Engineer: How does an antibody grip a site made of charged loops and a strand with exposed backbone and greasy side chains? The target is a cupin type-2 domain-containing protein from a Poribacteria bacterium.

Target sequence: MTFGTVYINPGQANPRHMHPNCEEIIYILSGRCDHQLGDEWHALEAGMMLRIPRGVDHCARNTGWDAVRMIIAYSAPDRETIFYDD

Starting Fv: VH: QVQLQQSGPGLVKPSQTLSLTCGISGDSVSNTAATWNWLRQSPSRGLEWLGRTLYQSSWINDYAVSMKSRITINPDTSRNQFSLQLNSVTPEDTAVYYCARRSLIIDTKNPKDIVVWGRGTLVTVSS VL: QSVLTQPPSASGTPGQRVTISCSGSSSNDGDLLANWYQQVPGKPPKLLIYYGNHRASGVSDRFSGSKSGTSASLAISGLQSEDEADYYCEAHDVINNVHVFGGGTKLTVL

Folding the sequences together gives this model.
Amino acid sequence: MTFGTVYINPGQANPRHMHPNCEEIIYILSGRCDHQLGDEWHALEAGMMLRIPRGVDHCARNTGWDAVRMIIAYSAPDRETIFYDD
Amino acid sequence: QVQLQQSGPGLVKPSQTLSLTCGISGDSVSNTAATWNWLRQSPSRGLEWLGRTLYQSSWINDYAVSMKSRITINPDTSRNQFSLQLNSVTPEDTAVYYCARRSLIIDTKNPKDIVVWGRGTLVTVSS
Amino acid sequence: QSVLTQPPSASGTPGQRVTISCSGSSSNDGDLLANWYQQVPGKPPKLLIYYGNHRASGVSDRFSGSKSGTSASLAISGLQSEDEADYYCEAHDVINNVHVFGGGTKLTVL
């Protein structure tokens, strides 16, 4: 298991990616973001969670004015990451 | 460019320990974005993954279930290599042994060095 | 732990499209994300397809991968004599944290 924190500045996003060997859970501590999950987009704000299944591409975009802080958990210690070019 | 250099004896007697070494150039054995693997191939069993070592805040070893009781894989950061020890060998352990680097991070716009193989070493277990 | 099943052989004539299947013995939460390797005699395996349908660098677009549930397929279009080789699927068994190979498929180009 891997446990960590993520911080996204206003107007920023992490690159679109997927993890072929683990699932991920995110919990929004503060701020709000638009989160891609495959072909869908989810508006997330503080107190909300998202489960990201193994192999599903995703990214988080902070379209707000405040920093987004989140807790992340991965089901594996040896997280693989495939980054997409878009 | 990452390259792997295998070394070790090609003949081992039954009940002894098979020992192989894989030298690394163009990368570090402690690179957190890579795993360092041993595999083997024989006509009767095909390709078999034996195990790996990787560094994620500490050294992690994973071994195939069938091999756990006999196998050890060790990194050596000072020589930039990793080794395979297989105890109590029998003629059924006769195979071509491969070391391989597997990337944990892949950029789809330039997907190079995802898996890099050594040339292979034939190890014969015979009296 | 997981078992990957491949047909032991496949064949085709030049210019044909050939598919090679790979099926798992138990399902993950999603599709089987198989890697595919080509091996010519005397050489180590060469990665063709990674994690279902992604083509490795320098691999011809005649090779493609697909996935559906517990099954994966490698397709070779425009078959050529140099495609005659052994083909292996491989997957990460995420429960046991091991890698598993299929038994291999010998492809003959007639």
């Amino acid at each position: 298991m891997t446990f960590g924190t993520v911080y996204i500045n206003p107007g920023q996003a992490n690159p679109r990616h997927m993890h072929p060997n683990c699932e991920e859970i995110i919990y929004i501590l503060s701020g709000r973001c638009d989160h891609q999950l495959g072909d869908e987009w989810h508006a997330l704000e503080a107190g909300m969670m998202l489960r990201i299944p193994r192999g599903v591409d995703h990214c988080a975009r902070n379209t707000g004015w405040d920093a987004v802080r989140m807790i992340i958990a991965y089901s594996a210690p040896d997280r693989e990451t495939i980054f997409y070019d878009d | 460019q990452v390259q792997l250099q295998q070394s070790g004896p090609g003949l081992v007697k039954p009940s002894q320990t098979l020992s192989l070494t894989c030298g690394i150039s163009g990368d570090s054995v402690s690179n957190t974005a890579a795993t360092w693997n041993w595999l083997r191939q024989s006509p009767s069993r095909g390709l078999e993954w034996l195990g790996r070592t990787l560094y994620q805040s500490s050294w992690i070893n994973d071994y195939a279930v069938s091999m756990k009781s006999r196998i050890t894989i060790n990194p050596d950061t000072s020589r930039n290599q990793f080794s395979l020890q297989l105890n109590s060998v029998t003629p059924e352990d006769t195979a071509v042994y491969y070391c391989a680097r597997r990337s944990l991070i892949i950029d789809t716009k330039n997907p190079k060095d995802i898996v890099v193989w050594g040339r292979g070493t034939l190890v014969t277990v015979s009296s | 732990q997981s078992v990957l099943t491949q047909p032991p052989s496949a064949s085709g004539t030049p210019g044909q499209r050939v598919t090679i299947s790979c099926s798992g013995s138990s399902s993950n939460d999603g599709d089987l994300l198989a890697n595919w390797y080509q091996q010519v005699p005397g050489k180590p395996p060469k990665l063709l397809i990674y994690y279902g349908n992604h083509r490795a660098s320098g691999v011809s677009d005649r090779f493609s991968g697909s996935k559906s549930g517990t099954s994966a397929s490698l397709a070779i279009s425009g078959l050529q004599s140099e495609d005659e080789a052994d083909y292996y699927c491989e997957a990460h068994d995420v429960i046991n944290n091991v890698h598993v190979f299929g038994g291999g498929t010998k492809l003959t180009v007639l």

Analyst: It has to replace the water around polar groups with suitable partners while covering the nonpolar ones. All structures and binding effects here come from computation, not measurement. Numbering is sequential along each chain; binder residues carry VH or VL, and the rest are the target's.

At the start, CDR-H3 pairs backbone to backbone with target T81 and F83. VH R52 forms a salt bridge with D78, and the VL loops reach P20, N21, R54, E80, I82 and Y84.

Engineer: Should the variant with VH I60Q, VH T108V and VL D31N bind worse than the starting design?

Analyst: No, it is predicted to bind better, and it becomes the working design. In CDR-H3, VH V108 gives up threonine's side-chain hydrogen bond to the F83 backbone but keeps the backbone pairing, and now rests against F83 as well as Y84. In CDR-L1, VL N31 hydrogen-bonds with R54, which aspartate only grazed, while VL S27 gains a hydrogen bond and VL D29 a salt bridge to that arginine. VH Q60 in CDR-H2 brushes P77 and D78, and VL H92 loses its bond to E80. No single edit can take the credit.

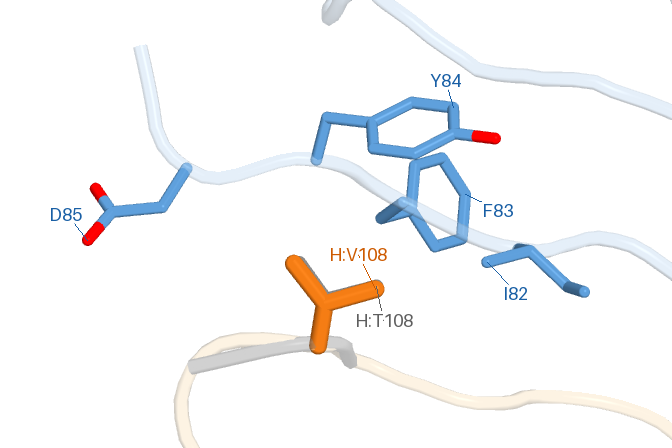
VH T108V beside target I82, F83, Y84 and D85, with the old side chain gray, the new one orange and target residues blue. Only one of the repeated predictions is pictured each time, with dashes for its possible hydrogen bonds; the discussion ignores those that don't recur across predictions.

Engineer: Is VL H54F likely to strengthen binding?

Analyst: No, the prediction is about neutral, so histidine stays. This CDR-L2 position trades a hydrogen bond to Y84 for packing against it, and VH K109 loses a salt bridge with D85. Either ring seems an acceptable neighbor for the tyrosine.

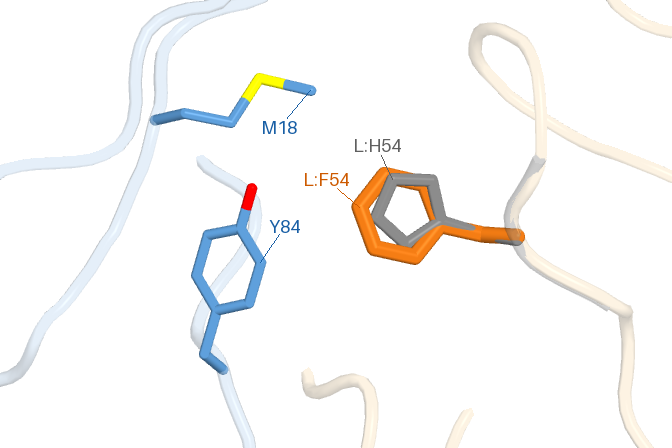
VL H54F with target M18 and Y84.

Engineer: Is the effect of VL S27Q on affinity positive, negative or null?

Analyst: Essentially null in the model, and the edit is not kept. Serine's hydrogen bond to R54 disappears, and glutamine finds no lasting partner. That bond may be dispensable, although the negative VH D62 also ceases to sit near D78, which could offset the loss.

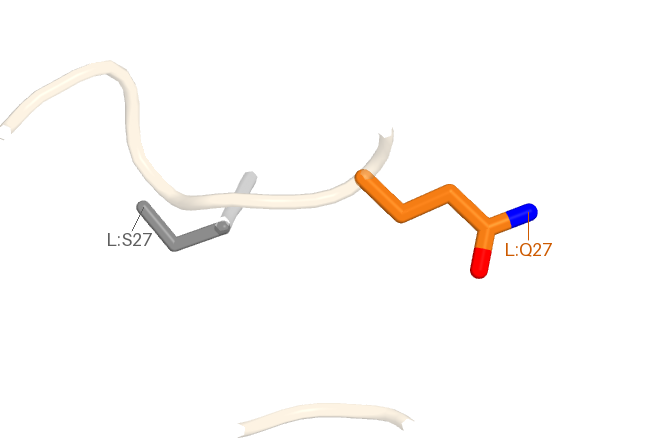
VL S27Q, with the old binder overlaid on the new pose and no target residue near enough to draw.

Engineer: Assume VL V94F is introduced. Is binding predicted to drop?

Analyst: Yes, it is predicted to drop. Valine in CDR-L3 lies against both N21 and R54, whereas phenylalanine keeps only R54. The larger ring probably fits less well between them.

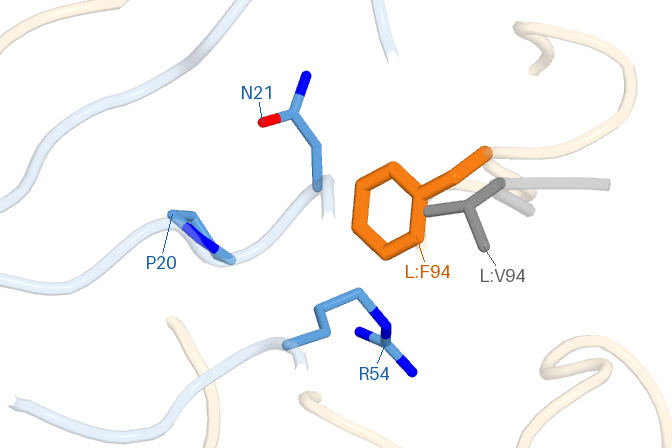
VL V94F with target P20, N21 and R54.

Engineer: Should VH Q60I, VL D29E and VL N97R together bind worse than the working design?

Analyst: Yes, the computed binding is worse. VH I60 and, in CDR-L3, VL R97 both settle against P77, where their predecessors made only glancing contacts with that loop. But VL E29 loses the salt bridge to R54, and the VL S27 hydrogen bond goes too. The looser hold on R54 is a plausible cause, though this trial cannot separate the edits.

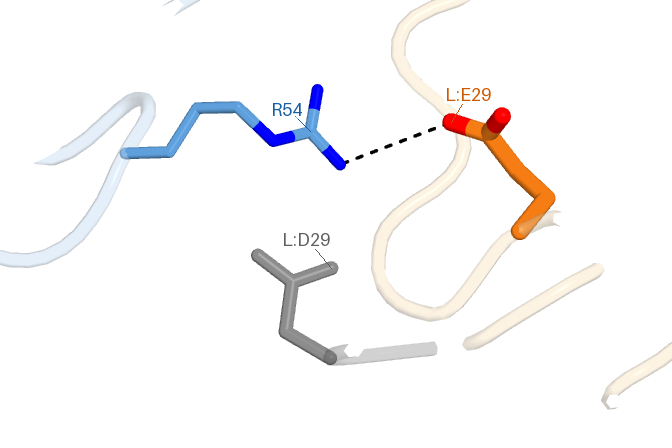
VL D29E near target R54, with the old binder overlaid on the new pose.

Engineer: Are VL S27W and VL L33T likely to strengthen binding?

Analyst: No, they are predicted to weaken it greatly. Both CDR-L1 positions lose touch with the target: VL W27 lacks the hydrogen bond to R54, and the shorter, more polar VL T33 no longer covers P20. Bonds from VL N31 to the R54 backbone and from VL H54 to Y84 also vanish. Since VL S27Q was tolerated, I suspect the lost leucine or tryptophan's bulk.

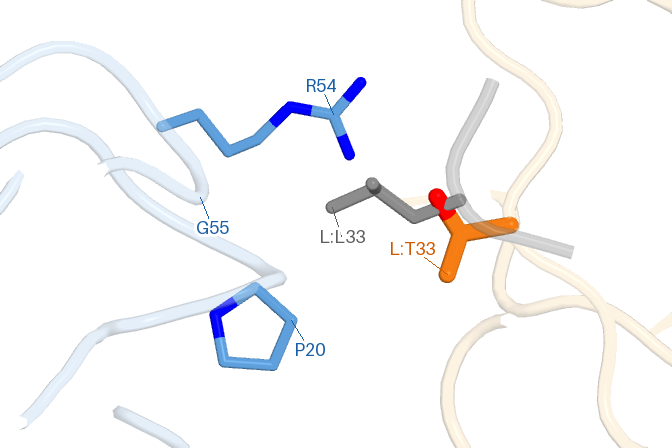
VL L33T with target P20, R54 and G55.

Engineer: Is the effect of VL D29E alone positive, negative or null?

Analyst: Negative, by prediction. Aspartate forms a salt bridge with R54, while glutamate makes no stable contact. The charge is identical, so the extra methylene probably misplaces the carboxylate. This edit could account for the decline when it came with VH Q60I and VL N97R.

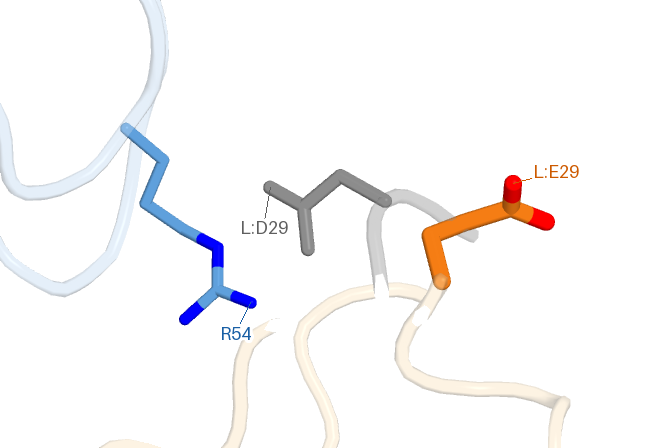
VL D29E with target R54.

Engineer: Assume VH R52G and VH I105N are introduced. Does predicted binding drop?

Analyst: Yes, it is predicted to fall. Glycine removes the CDR-H2 salt bridge to D78. In CDR-H3, VH N105 still touches F83, but offers the ring a polar amide in place of hydrocarbon. Either change could be costly.

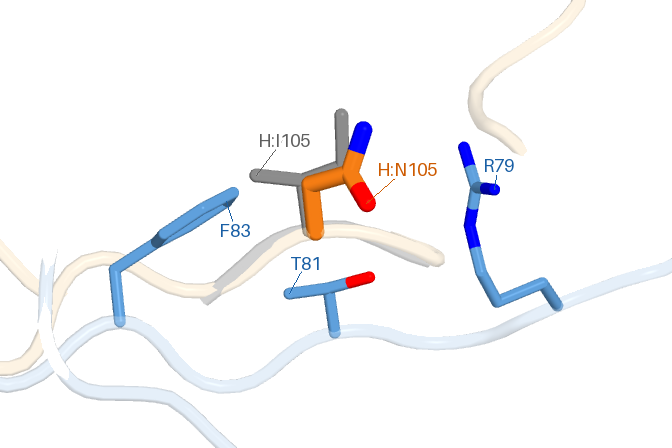
VH I105N with target R79, T81 and F83.

Engineer: Should the variant with VH V108M and VL Y51L bind worse?

Analyst: Yes, worse in the model. Methionine keeps its backbone bond and extends its packing to I82. In CDR-L2, leucine still covers P20 and I82 but cannot supply tyrosine's hydrogen bond to E80. VL H92 regains a bond to E80, while the links from VH K109 to D85 and VL H54 to Y84 break. The missing hydroxyl may matter, but methionine could share the blame.

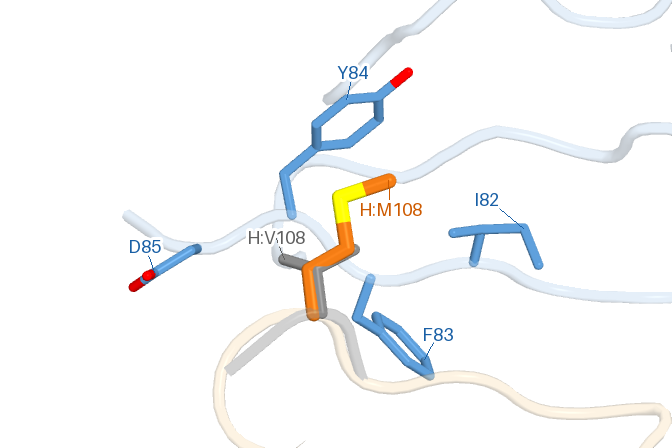
VH V108M with target I82, F83, Y84 and D85.

Engineer: Are VH L104V and VH I106E likely to strengthen binding?

Analyst: No, they are predicted to weaken it. Both CDR-H3 residues keep their backbone hydrogen bonds, and VH V104 still lies against E80. VH E106, however, loses isoleucine's packing on I82, VH V108 comes off F83, and the VH K109 salt bridge is lost. A carboxylate beside a nonpolar target residue is the likelier problem.

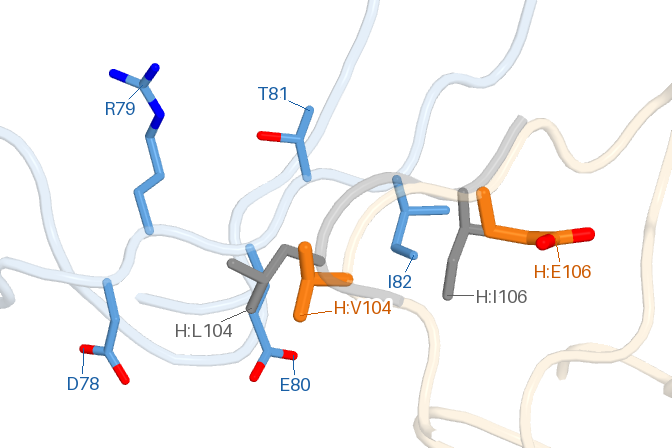
VH I106E and VH L104V with target D78, R79, E80, T81 and I82.

Engineer: Is the combined effect of VH R52S, VL D29N and VL N97H positive, negative or null?

Analyst: The predicted effect is strongly negative. VH S52 loses the salt bridge to D78, and neutral VL N29 only skims R54. VL H97 makes no lasting contact, and VL S27 lets go of R54, though VH L54 gains packing on D78. Removing charge pairs from two separate loops plausibly explains the size of the loss.

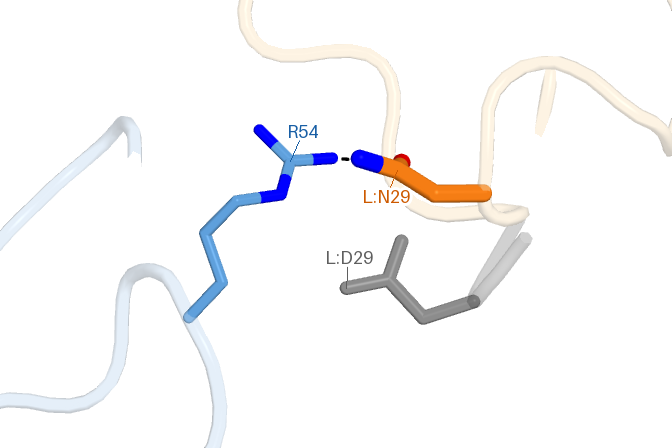
VL D29N with target R54.

Engineer: Assume VH D107F is introduced. Is binding predicted to drop?

Analyst: No, it is predicted to rise, and the edit joins the working design. This CDR-H3 aspartate hardly reaches F83, whereas phenylalanine packs against it. An aromatic partner probably suits that ring better, and removing an acid near the target's acidic tail may help. The gain comes despite losing the salt bridge from VH K109 to D85.

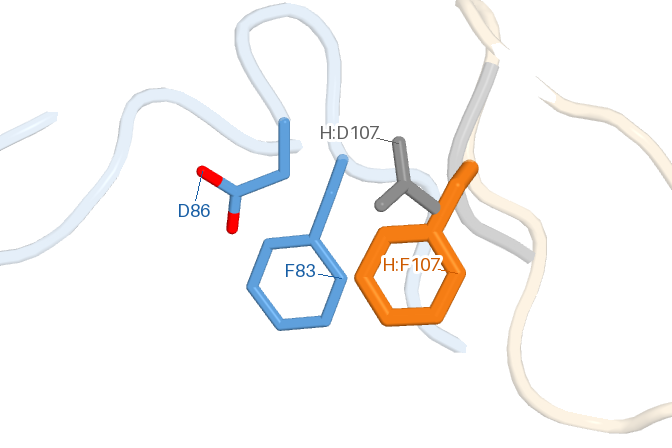
VH D107F with target F83 and D86.

Engineer: Should VH L54Y bind worse than this working design?

Analyst: No, it is predicted to bind about the same, so leucine stays. Tyrosine turns a faint CDR-H2 contact with D78 into fuller packing, and VL N97 gains a hydrogen bond to D78. The contacts do not explain why these additions bring no benefit.

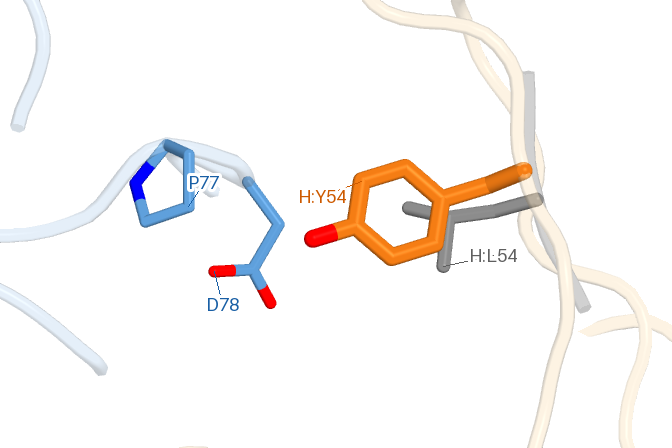
VH L54Y with target P77 and D78.

Engineer: Is VH L104I likely to strengthen binding?

Analyst: No, it is computed to be neutral and is not carried forward. Both isomers lie against E80 and bond to T81 through the backbone, so the branching seems unimportant.

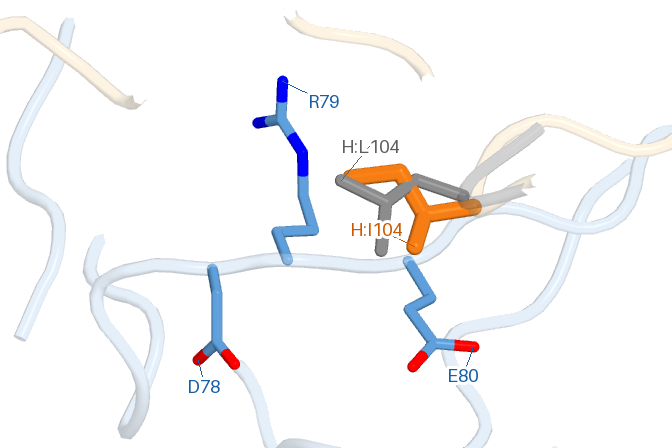
VH L104I with target D78, R79 and E80.

Engineer: Is the effect of VH T35S with VH Q56K positive, negative or null?

Analyst: Positive, as modelled, and both enter the working design. In CDR-H2, VH K56 packs against D78, which glutamine only brushed. VH L54 and VH Q60 also close in on D78, the latter with a hydrogen bond. A positive charge should suit this acidic loop, although no lysine salt bridge appears. Position 35 in CDR-H1 has no stable target contact before or after, but an indirect contribution remains possible.

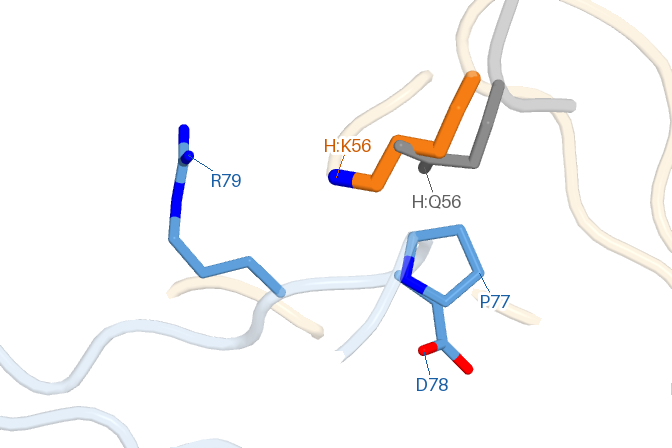
VH Q56K with target P77, D78 and R79.

Engineer: Assume VL N31Y, VL Y51H and VL N97E are introduced. Is binding predicted to drop?

Analyst: Yes, it is predicted to drop sharply. VL Y31 keeps its own backbone bond to R54 but loses asparagine's bond to the target backbone. VL H51 retains P20 and I82 but gives up M18 and the E80 hydrogen bond. VL E97 loses asparagine's bond to D78, and VH L54, VH K56 and VH Q60 lose contacts there too, possibly because the new acid repels that loop. VL Y50 gains packing on I82, evidently too little to compensate.

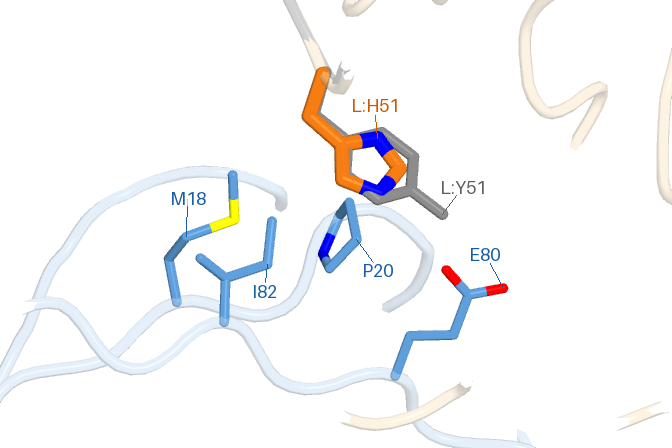
VL Y51H with target M18, P20, E80 and I82.

Engineer: Should VH I106W bind worse than the working design?

Analyst: Yes, the prediction is worse. Tryptophan preserves the backbone pairing and the I82 contact, and VL Y50 also reaches I82. Yet VH V108 slips off F83 and VL H54 loses its bond to Y84, suggesting that the bulky ring displaces its neighbors. Together with VH I106E, this points to a need for both nonpolar character and moderate size.

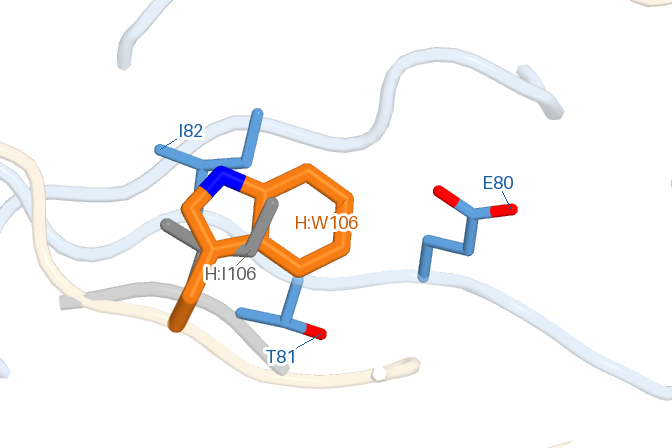
VH I106W with target E80, T81 and I82.

Engineer: Is VL N31Q likely to strengthen binding?

Analyst: No, predicted binding stays about level, so asparagine remains. Glutamine keeps the bond from its own backbone to R54 but loses the one to the target backbone, and VL V94 no longer rests on R54. Those lost contacts seem to matter little.

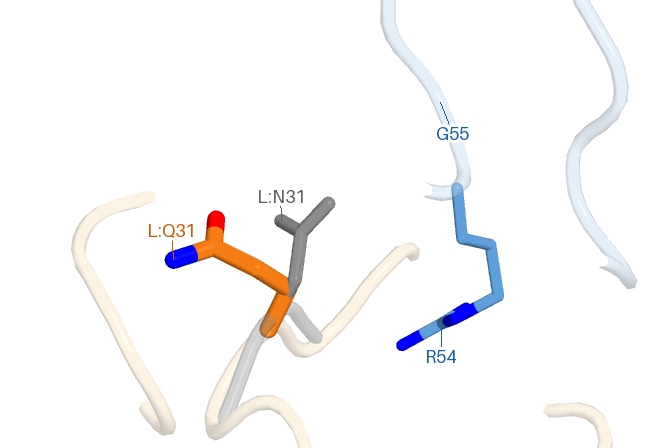
VL N31Q with target R54 and G55.

Engineer: Which design comes out best overall?

Analyst: The one carrying VH T35S, VH Q56K, VH I60Q, VH D107F, VH T108V and VL D31N. It is predicted to bind far better than the start, with a confidently modelled interface.

Final Fv: VH: QVQLQQSGPGLVKPSQTLSLTCGISGDSVSNTAASWNWLRQSPSRGLEWLGRTLYKSSWQNDYAVSMKSRITINPDTSRNQFSLQLNSVTPEDTAVYYCARRSLIIFVKNPKDIVVWGRGTLVTVSS VL: QSVLTQPPSASGTPGQRVTISCSGSSSNDGNLLANWYQQVPGKPPKLLIYYGNHRASGVSDRFSGSKSGTSASLAISGLQSEDEADYYCEAHDVINNVHVFGGGTKLTVL

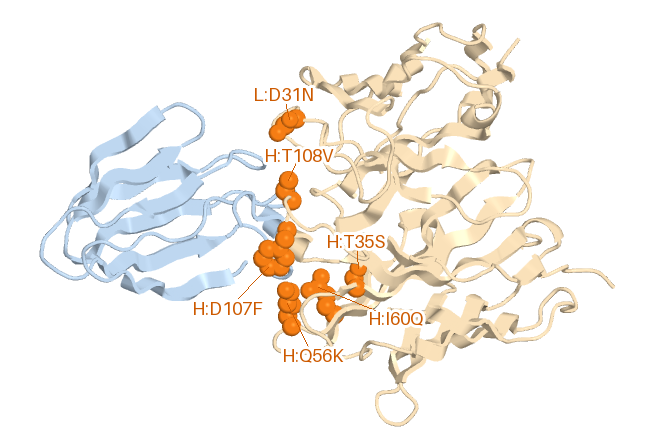
The final complex, with the target pale blue, the binder pale orange and side chains that differ from the start as orange spheres.

Engineer: What does this target want from a binder?

Analyst: The predictions favor a CDR-H3 that pairs with the T81 and F83 backbone through VH 104, 106 and 108 and covers the strand with nonpolar side chains. That means leucine or isoleucine at VH 104, isoleucine at VH 106 against I82, and phenylalanine at VH 107 against F83, flanked by VH I105 and VH V108.

They also favor well-placed opposite charges in the loops: VL D29 for R54, and VH R52 for D78, supported by VH K56, VH Q60 and VL N97. Compact VL V94 suits N21 and R54. VL L33 covers P20, and VL Y51 combines packing with a hydrogen bond to E80, though those two were only changed alongside other edits.

The predictions argue against lengthening VL D29 or putting large rings at VH 106 and VL 94. With less certainty, they disfavor removing either loop salt bridge or placing acids against I82 or D78.